Designing a minibinder against a Tulasnella HPt domain

The binder covers a mostly helical surface of an HPt domain-containing protein from Tulasnella sp. JGI-2019a, where nonpolar side chains lie among polar and acidic ones. The binder itself is a helical protein of 84 residues. All structures and outcomes here come from computer prediction, with nothing measured in a lab.

Target sequence: MEKFEEDSNKPPIDMVAFQEILDLGEDDESFTKTMIQTYYSQADETLEEMKKALARKDLAQLFSLAYFLKDSSITLGVTKVQATCWTIHINSQLKEDDRSGVLDKDEAVKRIGLLVERVGGEIDEAKKWFNKFYPIYVPVDD

Starting binder: SQKEEIRRLVRKFRKAVKEGSADAEDELMNVIEALRPFVEAGEDKFFALIVAEVLLKLIKKMPESERRDELEEEVEELVEQALQ

Folding the sequences together gives this model.
């Protein structure tokens, strides 16, 4: 059987990392859905707190929030959110993305603002991917 | 890595629970001891939360005992620490 030549749709999820979580749950779909739902809730809440911290130019809180979301994202294999949050974490210390130099506060806030918007889209992309295999009930209007 | 060691210990504990082994409480303690420093360092809190929830689920399948209840309390404390 010949391998699929190229997949132009690169998944936003590192399946090696995600498989480790599946293995911990031992194929319990209910457990897996619960952990994914927990991630959704924490990611959405953290993003909202990041927006509030950004409005206040509170780099210390952005530092902590970005680390938290990076950490939970790497655990489930949400690599795009992980990478963007790592950059927010670095910029919140007034450092260039590659740590080669320093940023002033206004420049850091500007960069983090763009990155926070990007994180929002990256979370949505991950939710779309996970929901394809683990549909999460969304309440409908009664 | 620390995560790989914790995963290995979880598998040993799960096996002991499924088999009704007298070792189940000792295996549970082994996971808790491996997880505790990981949680206390404050790194990978979401991974720690996942492991702790797996442990709580497995503990409910164990025969009731005073030691099981004490170990369950330790796991619940780890959940609290992982949630900040």
């Amino acid at each position: 059987m010949e391998k699929f030549e190229e997949d132009s749709n690169k998944p936003p999820i590192d399946m090696v990392a995600f498989q480790e979580i599946l293995d911990l749950g031992e194929d319990d779909e209910s457990f897996t859905k619960t952990m994914i739902q927990t991630y959704y809730s924490q990611a959405d809440e953290t993003l909202e707190e990041m927006k509030k911290a950004l409005a206040r130019k509170d780099l210390a809180q952005l530092f902590s929030l970005a680390y938290f979301l990076k950490d939970s994202s790497i655990t489930l294999g949400v690599t795009k959110v992980q990478a963007t949050c790592w950059t927010i974490h670095i910029n919140s210390q007034l450092k260039e993305d590659d740590r080669s130099g320093v940023l002033d506060k206004d420049e850091a806030v500007k960069r983090i603002g763009l990155l926070v918007e990007r994180v929002g889209g990256e979370i949505d992309e991950a939710k779309k991917w996970f929901n394809k295999f683990y549909p999460i009930y969304v309440p409908v209007d009664d | 890595s620390q995560k790989e060691e914790i995963r290995r210990l979880v598998r040993k504990f799960r096996k002991a629970v499924k088999e009704g082994s007298a070792d189940a409480e000792d295996e549970l303690m082994n996971v808790i001891e491996a997880l505790r420093p990981f949680v206390e360092a404050g790194e990978d809190k979401f991974f720690a939360l996942i492991v702790a929830e797996v442990l709580l689920k497995l503990i409910k399948k164990m025969p009731e005992s005073e030691r099981r209840d004490e170990l369950e309390e330790e796991v619940e404390e780890l959940v609290e620490q992982a949630l900040q």

The target's nonpolar patch includes I21, L24, F31, M35, Y39 and L76, with acidic E20, E26, D28 and D71 nearby. The binder meets this surface mainly through helices 1 and 3. Each trial swaps binder residues in the current lead, initially the starting design, and is compared with that lead.

Problem: Trial 1 makes R7E in helix 1, E33K in helix 2 and V54T in helix 3. What happens?

Solution: Predicted affinity decreases sharply, and the variant cannot be placed reliably on the target. In the lead, R7 forms a salt bridge with target E20, V54 rests against target L24 and F31, and E33 has no stable contact. Glutamate may repel E20, while threonine may bring an unwelcome hydroxyl to a nonpolar spot.

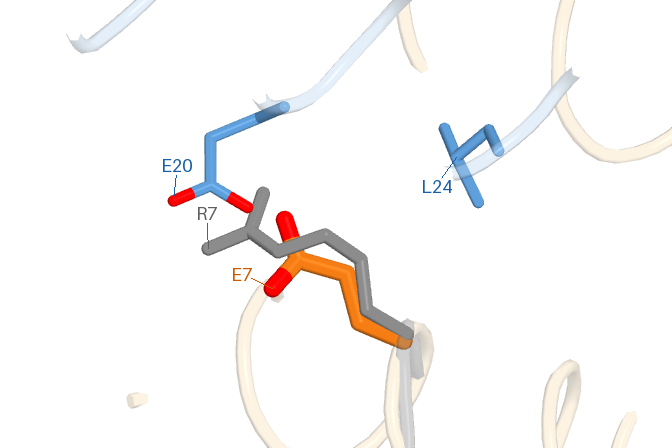
R7E near target E20 and L24, overlaid on the earlier pose, with the old side chain gray, the new one orange and target residues blue. Dashes in these pictures mark polar contacts in a single prediction; some don't hold up in repeat predictions, and the text doesn't count them.

Problem: How do K18L in helix 1, G42N in a loop and K57A in helix 3 affect binding?

Solution: They are predicted to weaken it. Binder K18 and K57 lose their salt bridges to target E26 and D28, since uncharged side chains cannot pair with these acids. Binder position 42 also loses a faint contact with target Y67. The missing charge pairs are a plausible cause.

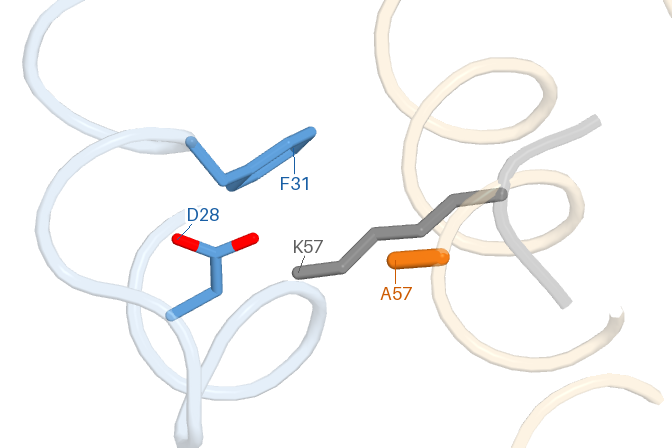
K57A beside target D28 and F31.

Problem: Trial 3 pairs R14Q in helix 1 with F47K in helix 3. How does it fare?

Solution: The predicted effect is strongly negative, with no dependable model of the complex. The lead's R14 forms a salt bridge with target E26 and a hydrogen bond to the backbone of target L24, while F47 grazes target L24 and T75. Glutamine lacks arginine's charge and reach, and lysine puts a charge near nonpolar surface, so either could be responsible.

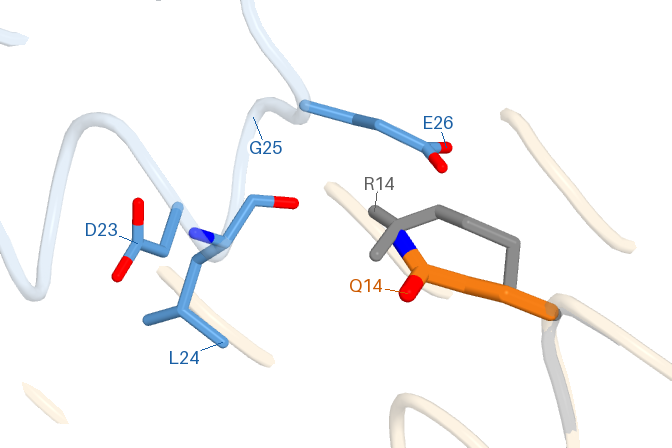
R14Q overlaid on the earlier pose, near target D23, L24, G25 and E26.

Problem: What follows from R7K together with F46I, near the start of helix 3?

Solution: This variant is predicted to bind far more weakly. Binder K7 keeps the salt bridge to target E20 and touches target L24. Binder I46 still meets target T38, Y39, Q42 and S72, but loses the phenylalanine's contacts with T75 and L76. The smaller, branched side chain probably fills this site poorly, despite new contacts from binder R14 to target L24 and binder E53 to target F31.

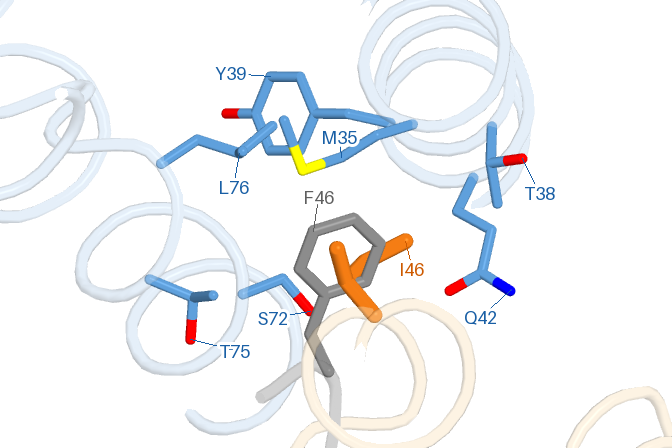
F46I among target M35, T38, Y39, Q42, S72, T75 and L76.

Problem: Trial 5 combines the loop swap D44N with F47V. What is the effect?

Solution: The pair is expected to reduce affinity. Binder N44 keeps a backbone hydrogen bond to target D71 and removes a negative charge beside it, which seems favorable. Binder V47 lies against target T75, but binder I50 and V54 lose touch with target I21 and L24, respectively. Shrinking residue 47 may disturb the neighboring packing.

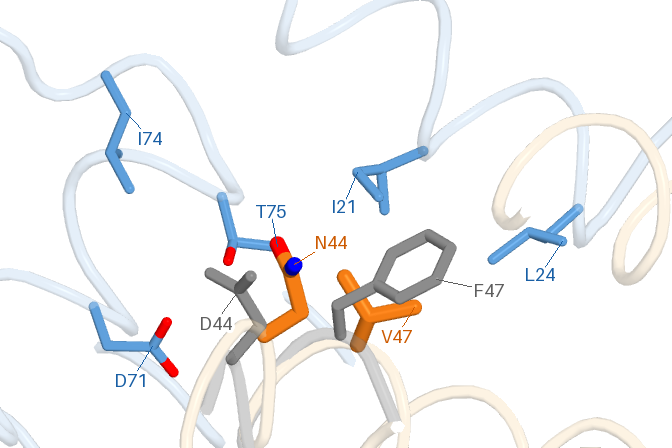
D44N and F47V with target I21, L24, D71, I74 and T75.

Problem: What do F47D and K57L, both in helix 3, do?

Solution: Predicted affinity decreases steeply, and the binder's placement becomes uncertain. Aspartate puts a charge where F47 skims target L24 and T75, and leucine cannot reproduce K57's salt bridge to target D28. Both could contribute.

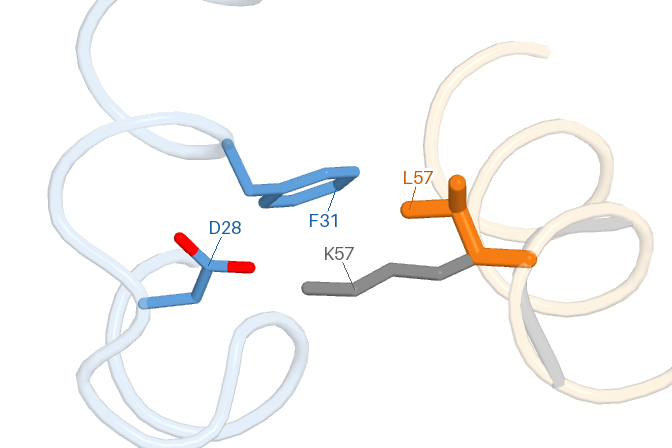
K57L overlaid on the earlier pose, beside target D28 and F31.

Problem: What do L49Y and K57R, both in helix 3, do?

Solution: They are predicted to strengthen binding greatly. Binder L49 only brushes target T38 and Q42, whereas Y49 lies against M35 and T38 and hydrogen-bonds to T38. Binder R57 trades the salt bridge with target D28 for contact with F31 and a hydrogen bond to T34. Both larger side chains combine a broad packing surface with polar groups, which seems to suit this mixed patch. Both swaps are carried forward in the current lead.

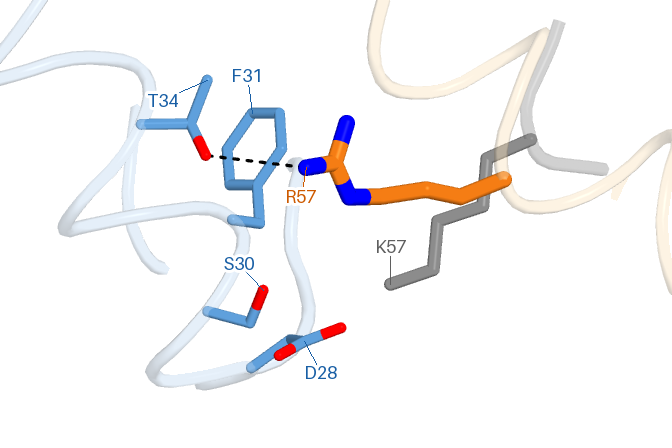
K57R with target D28, S30, F31 and T34.

Problem: Trial 8 makes Y49M, plus L83S and Q84D at the binder's C-terminal end. How does affinity respond?

Solution: A large decrease is predicted. Binder M49 still touches target T38 but loses the hydrogen bond and the contact with M35. Binder S83 gives up leucine's packing against target T38 and its backbone hydrogen bond to Q42, and D84 no longer grazes target F68. These losses apparently outweigh added contacts from binder V10 to target L24 and binder F46 to target Q42.

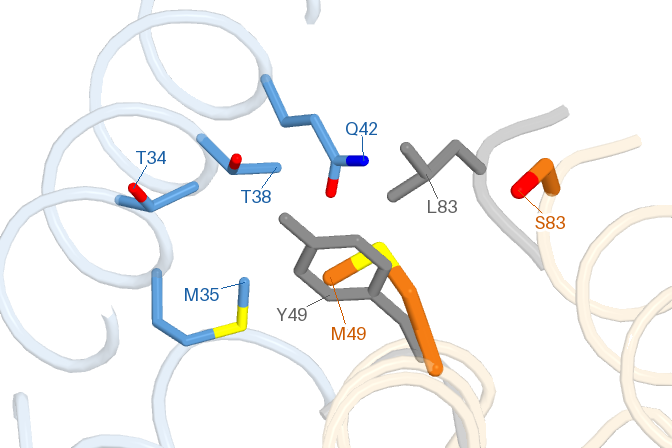
Y49M and L83S near target T34, M35, T38 and Q42.

Problem: What comes of F46H and E53L in helix 3, with L83Y in helix 4?

Solution: The variant is predicted to bind much more weakly, and no trustworthy pose emerges. Polar histidine may be a poor substitute for F46 among target Y39, T75 and L76. The swaps also replace E53, which lies across target F31 and M35, and L83, which meets target T38 and Q42, so the cause is unresolved.

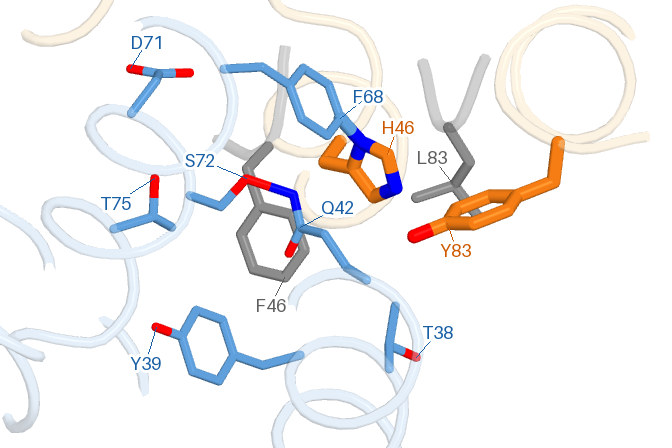
F46H and L83Y with target T38, Y39, Q42, F68, D71, S72 and T75.

Problem: Trial 10 changes helix 3 with I50V, V54I and R57E. What results?

Solution: The predicted effect is negative. Binder V50 retains target I21, F31 and M35 as neighbors, I54 retains L24 and F31, and binder R7 and F47 gain packing with target L24. Binder E57, however, loses arginine's contacts with target F31 and T34 and sits near the like charge of D28. That reversal is the likeliest explanation.

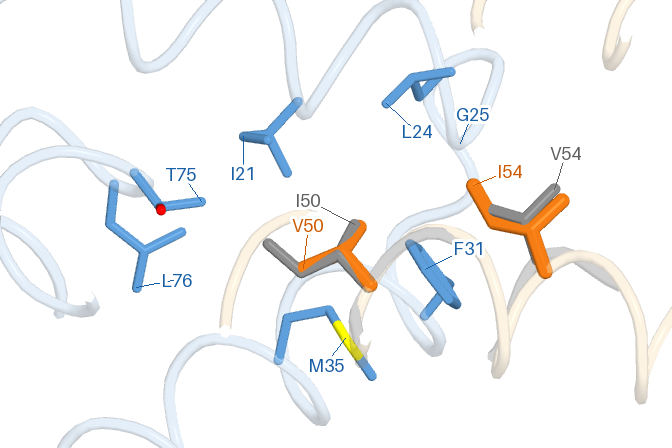
I50V and V54I with target I21, L24, G25, F31, M35, T75 and L76.

Problem: How does the binder respond to K45R, F46L and Y49I, all in helix 3?

Solution: These swaps are expected to reduce affinity greatly. Binder R45 touches target F68, but positions 45 and 46 both lose their backbone hydrogen bonds to target D71. Binder L46 keeps the phenylalanine's packing partners, while I49 only skims target T38 and Q42, without tyrosine's hydrogen bond or reach to M35. The loss of both aromatic rings may loosen the fit.

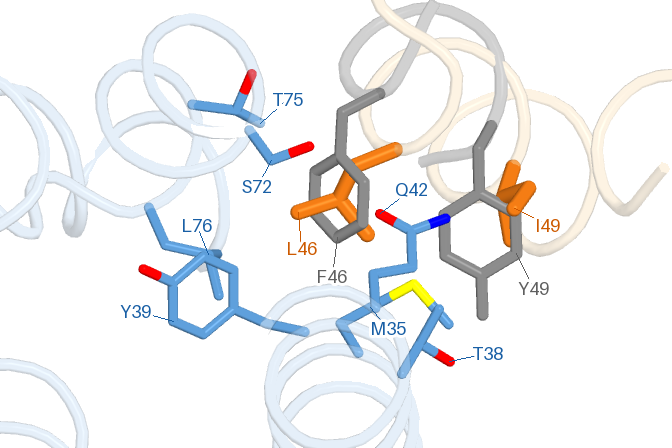
F46L and Y49I among target M35, T38, Y39, Q42, S72, T75 and L76.

Problem: Trial 12 joins I50V with the loop swaps D44N and S65T. What happens?

Solution: The combination is expected to enhance affinity. Binder N44 replaces a negative charge near target D71 and makes a backbone hydrogen bond to it. Binder V50 keeps its contacts with target I21, F31 and M35, and position 65 stays clear of the target. Relief of repulsion is a reasonable explanation, though not isolated. D44N and I50V each appeared earlier in an unfavorable trial, so their companions evidently matter. All three swaps join the current lead.

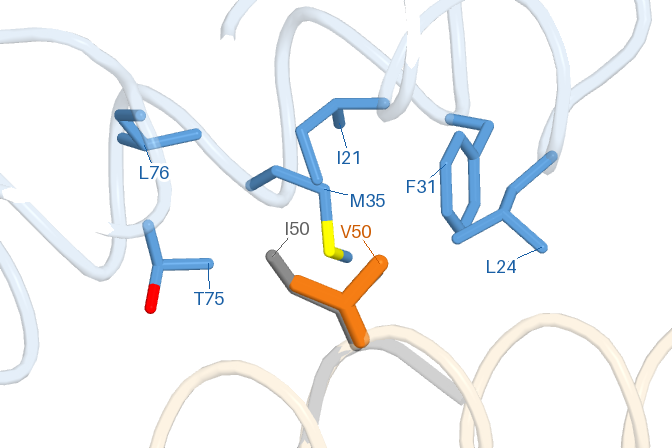
I50V with target I21, L24, F31, M35, T75 and L76.

Problem: What is the effect of R14E, F46Y and L83H?

Solution: They are predicted to weaken binding severely. Binder E14 faces target E26 with a like charge, losing the salt bridge and the hydrogen bond to target L24, although binder K18 now pairs with E26. Binder Y46 hydrogen-bonds to the backbone of target M35 and Y39 but loses packing against Y39. Binder H83 only grazes target T38 and Q42, dropping the backbone bond to Q42. The charge reversal is a likely contributor.

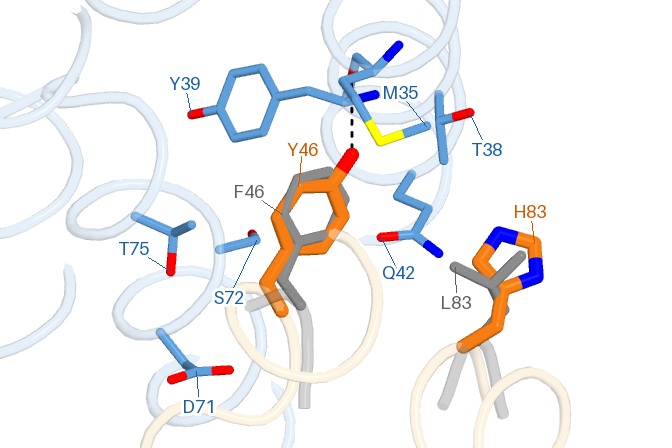
F46Y and L83H with target M35, T38, Y39, Q42, D71, S72 and T75.

Problem: Trial 14 makes E4D in helix 1 and F38Y in helix 2. How does it compare?

Solution: Predicted affinity is essentially unchanged, and the current lead stays. The shorter binder D4 is no longer close to the like charge of target E20, while binder position 38 has no lasting contact in either form. Any repulsion from E4 therefore seems minor.

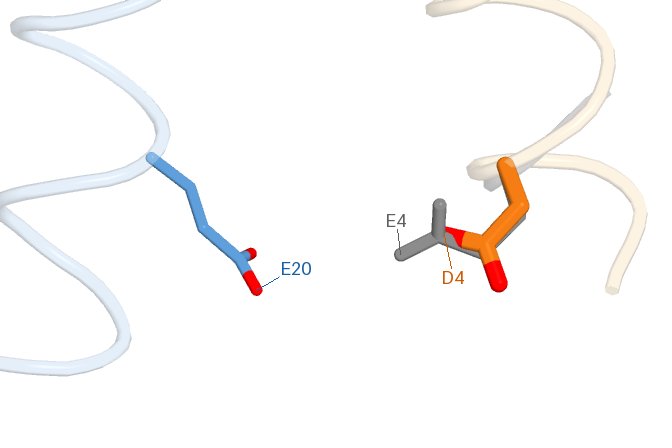
E4D near target E20.

Problem: What happens with two tyrosine swaps, F47Y and L83Y?

Solution: The variant is predicted to bind more weakly. Binder Y47 makes fuller contact with target L24 and T75, Y83 lies against target T38 and Q42, and binder F46 also reaches Q42. Position 83 loses its backbone hydrogen bond to Q42, which may matter, but the contacts do not clearly explain the decline.

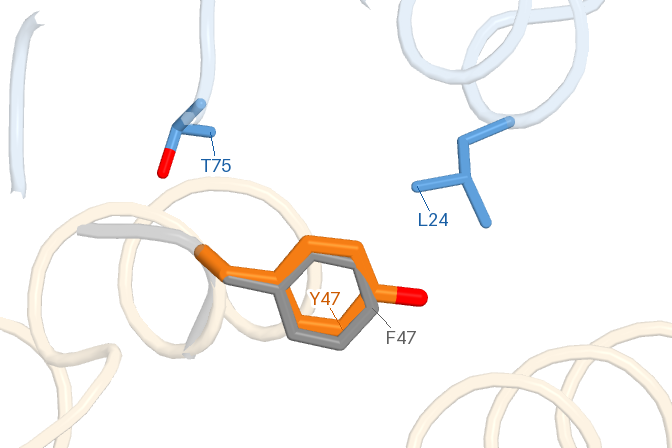
F47Y beside target L24 and T75.

Problem: Trial 16 makes Y49F, E53D and L83T. What is the outcome?

Solution: Predicted affinity decreases. Binder F49 still covers target M35 and T38 but has no hydroxyl to bond with T38. Binder D53 keeps its contacts with target F31 and M35, while T83 loses the backbone bond to target Q42. The missing hydrogen bonds may outweigh a new salt bridge from binder K18 to target E26 and closer contact between binder F47 and target T75.

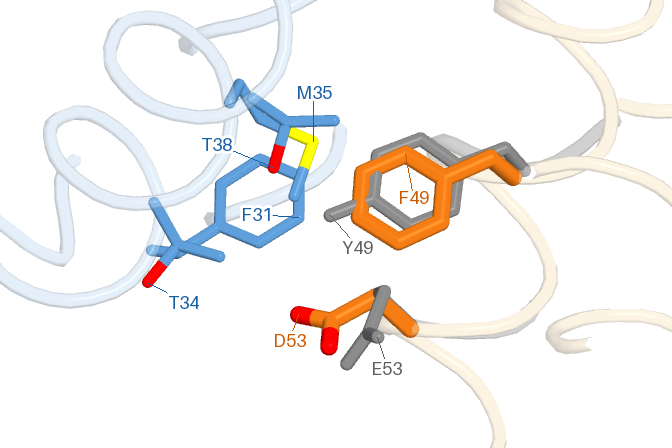
Y49F and E53D with target F31, T34, M35 and T38.

The best design overall comes from trial 12 and carries D44N, L49Y, I50V, K57R and S65T. It is predicted to bind far more tightly than the starting design, with a confidently modelled interface.

Final binder: SQKEEIRRLVRKFRKAVKEGSADAEDELMNVIEALRPFVEAGENKFFAYVVAEVLLRLIKKMPETERRDELEEEVEELVEQALQ

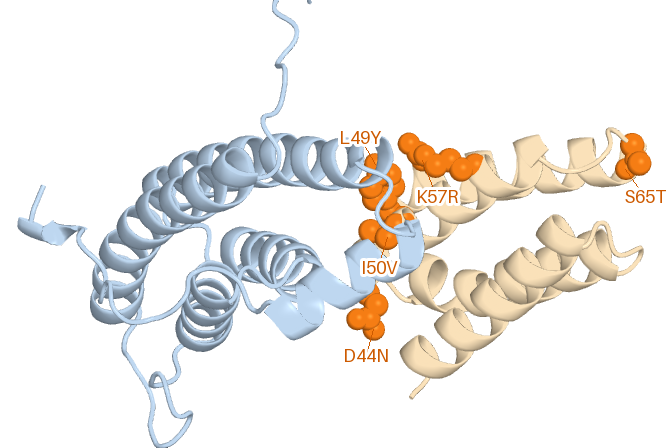
The final complex, with the target pale blue, the binder pale orange and side chains that differ from the start as orange spheres.

The predictions favor an interface centered on binder helix 3, though every swap was tested alongside others. Phenylalanine suits position 46, against target T38, Y39, S72, T75 and L76, and tyrosine suits position 49, covering target M35 and bonding to T38. Small nonpolar side chains at 50 and 54 cover the target's I21, L24 and F31 patch, with binder E53 and R57 also lying against F31.

Around this center, the predictions favor arginines at binder positions 7 and 14, facing target E20 and E26, and neutral asparagine at 44, beside target D71. They also favor keeping F47 and L83, along with the binder's backbone hydrogen bonds to target D71 and Q42. They argue against acidic side chains at 7, 14 or 57, a charge at 47, and replacing the aromatic residues at 46 and 49.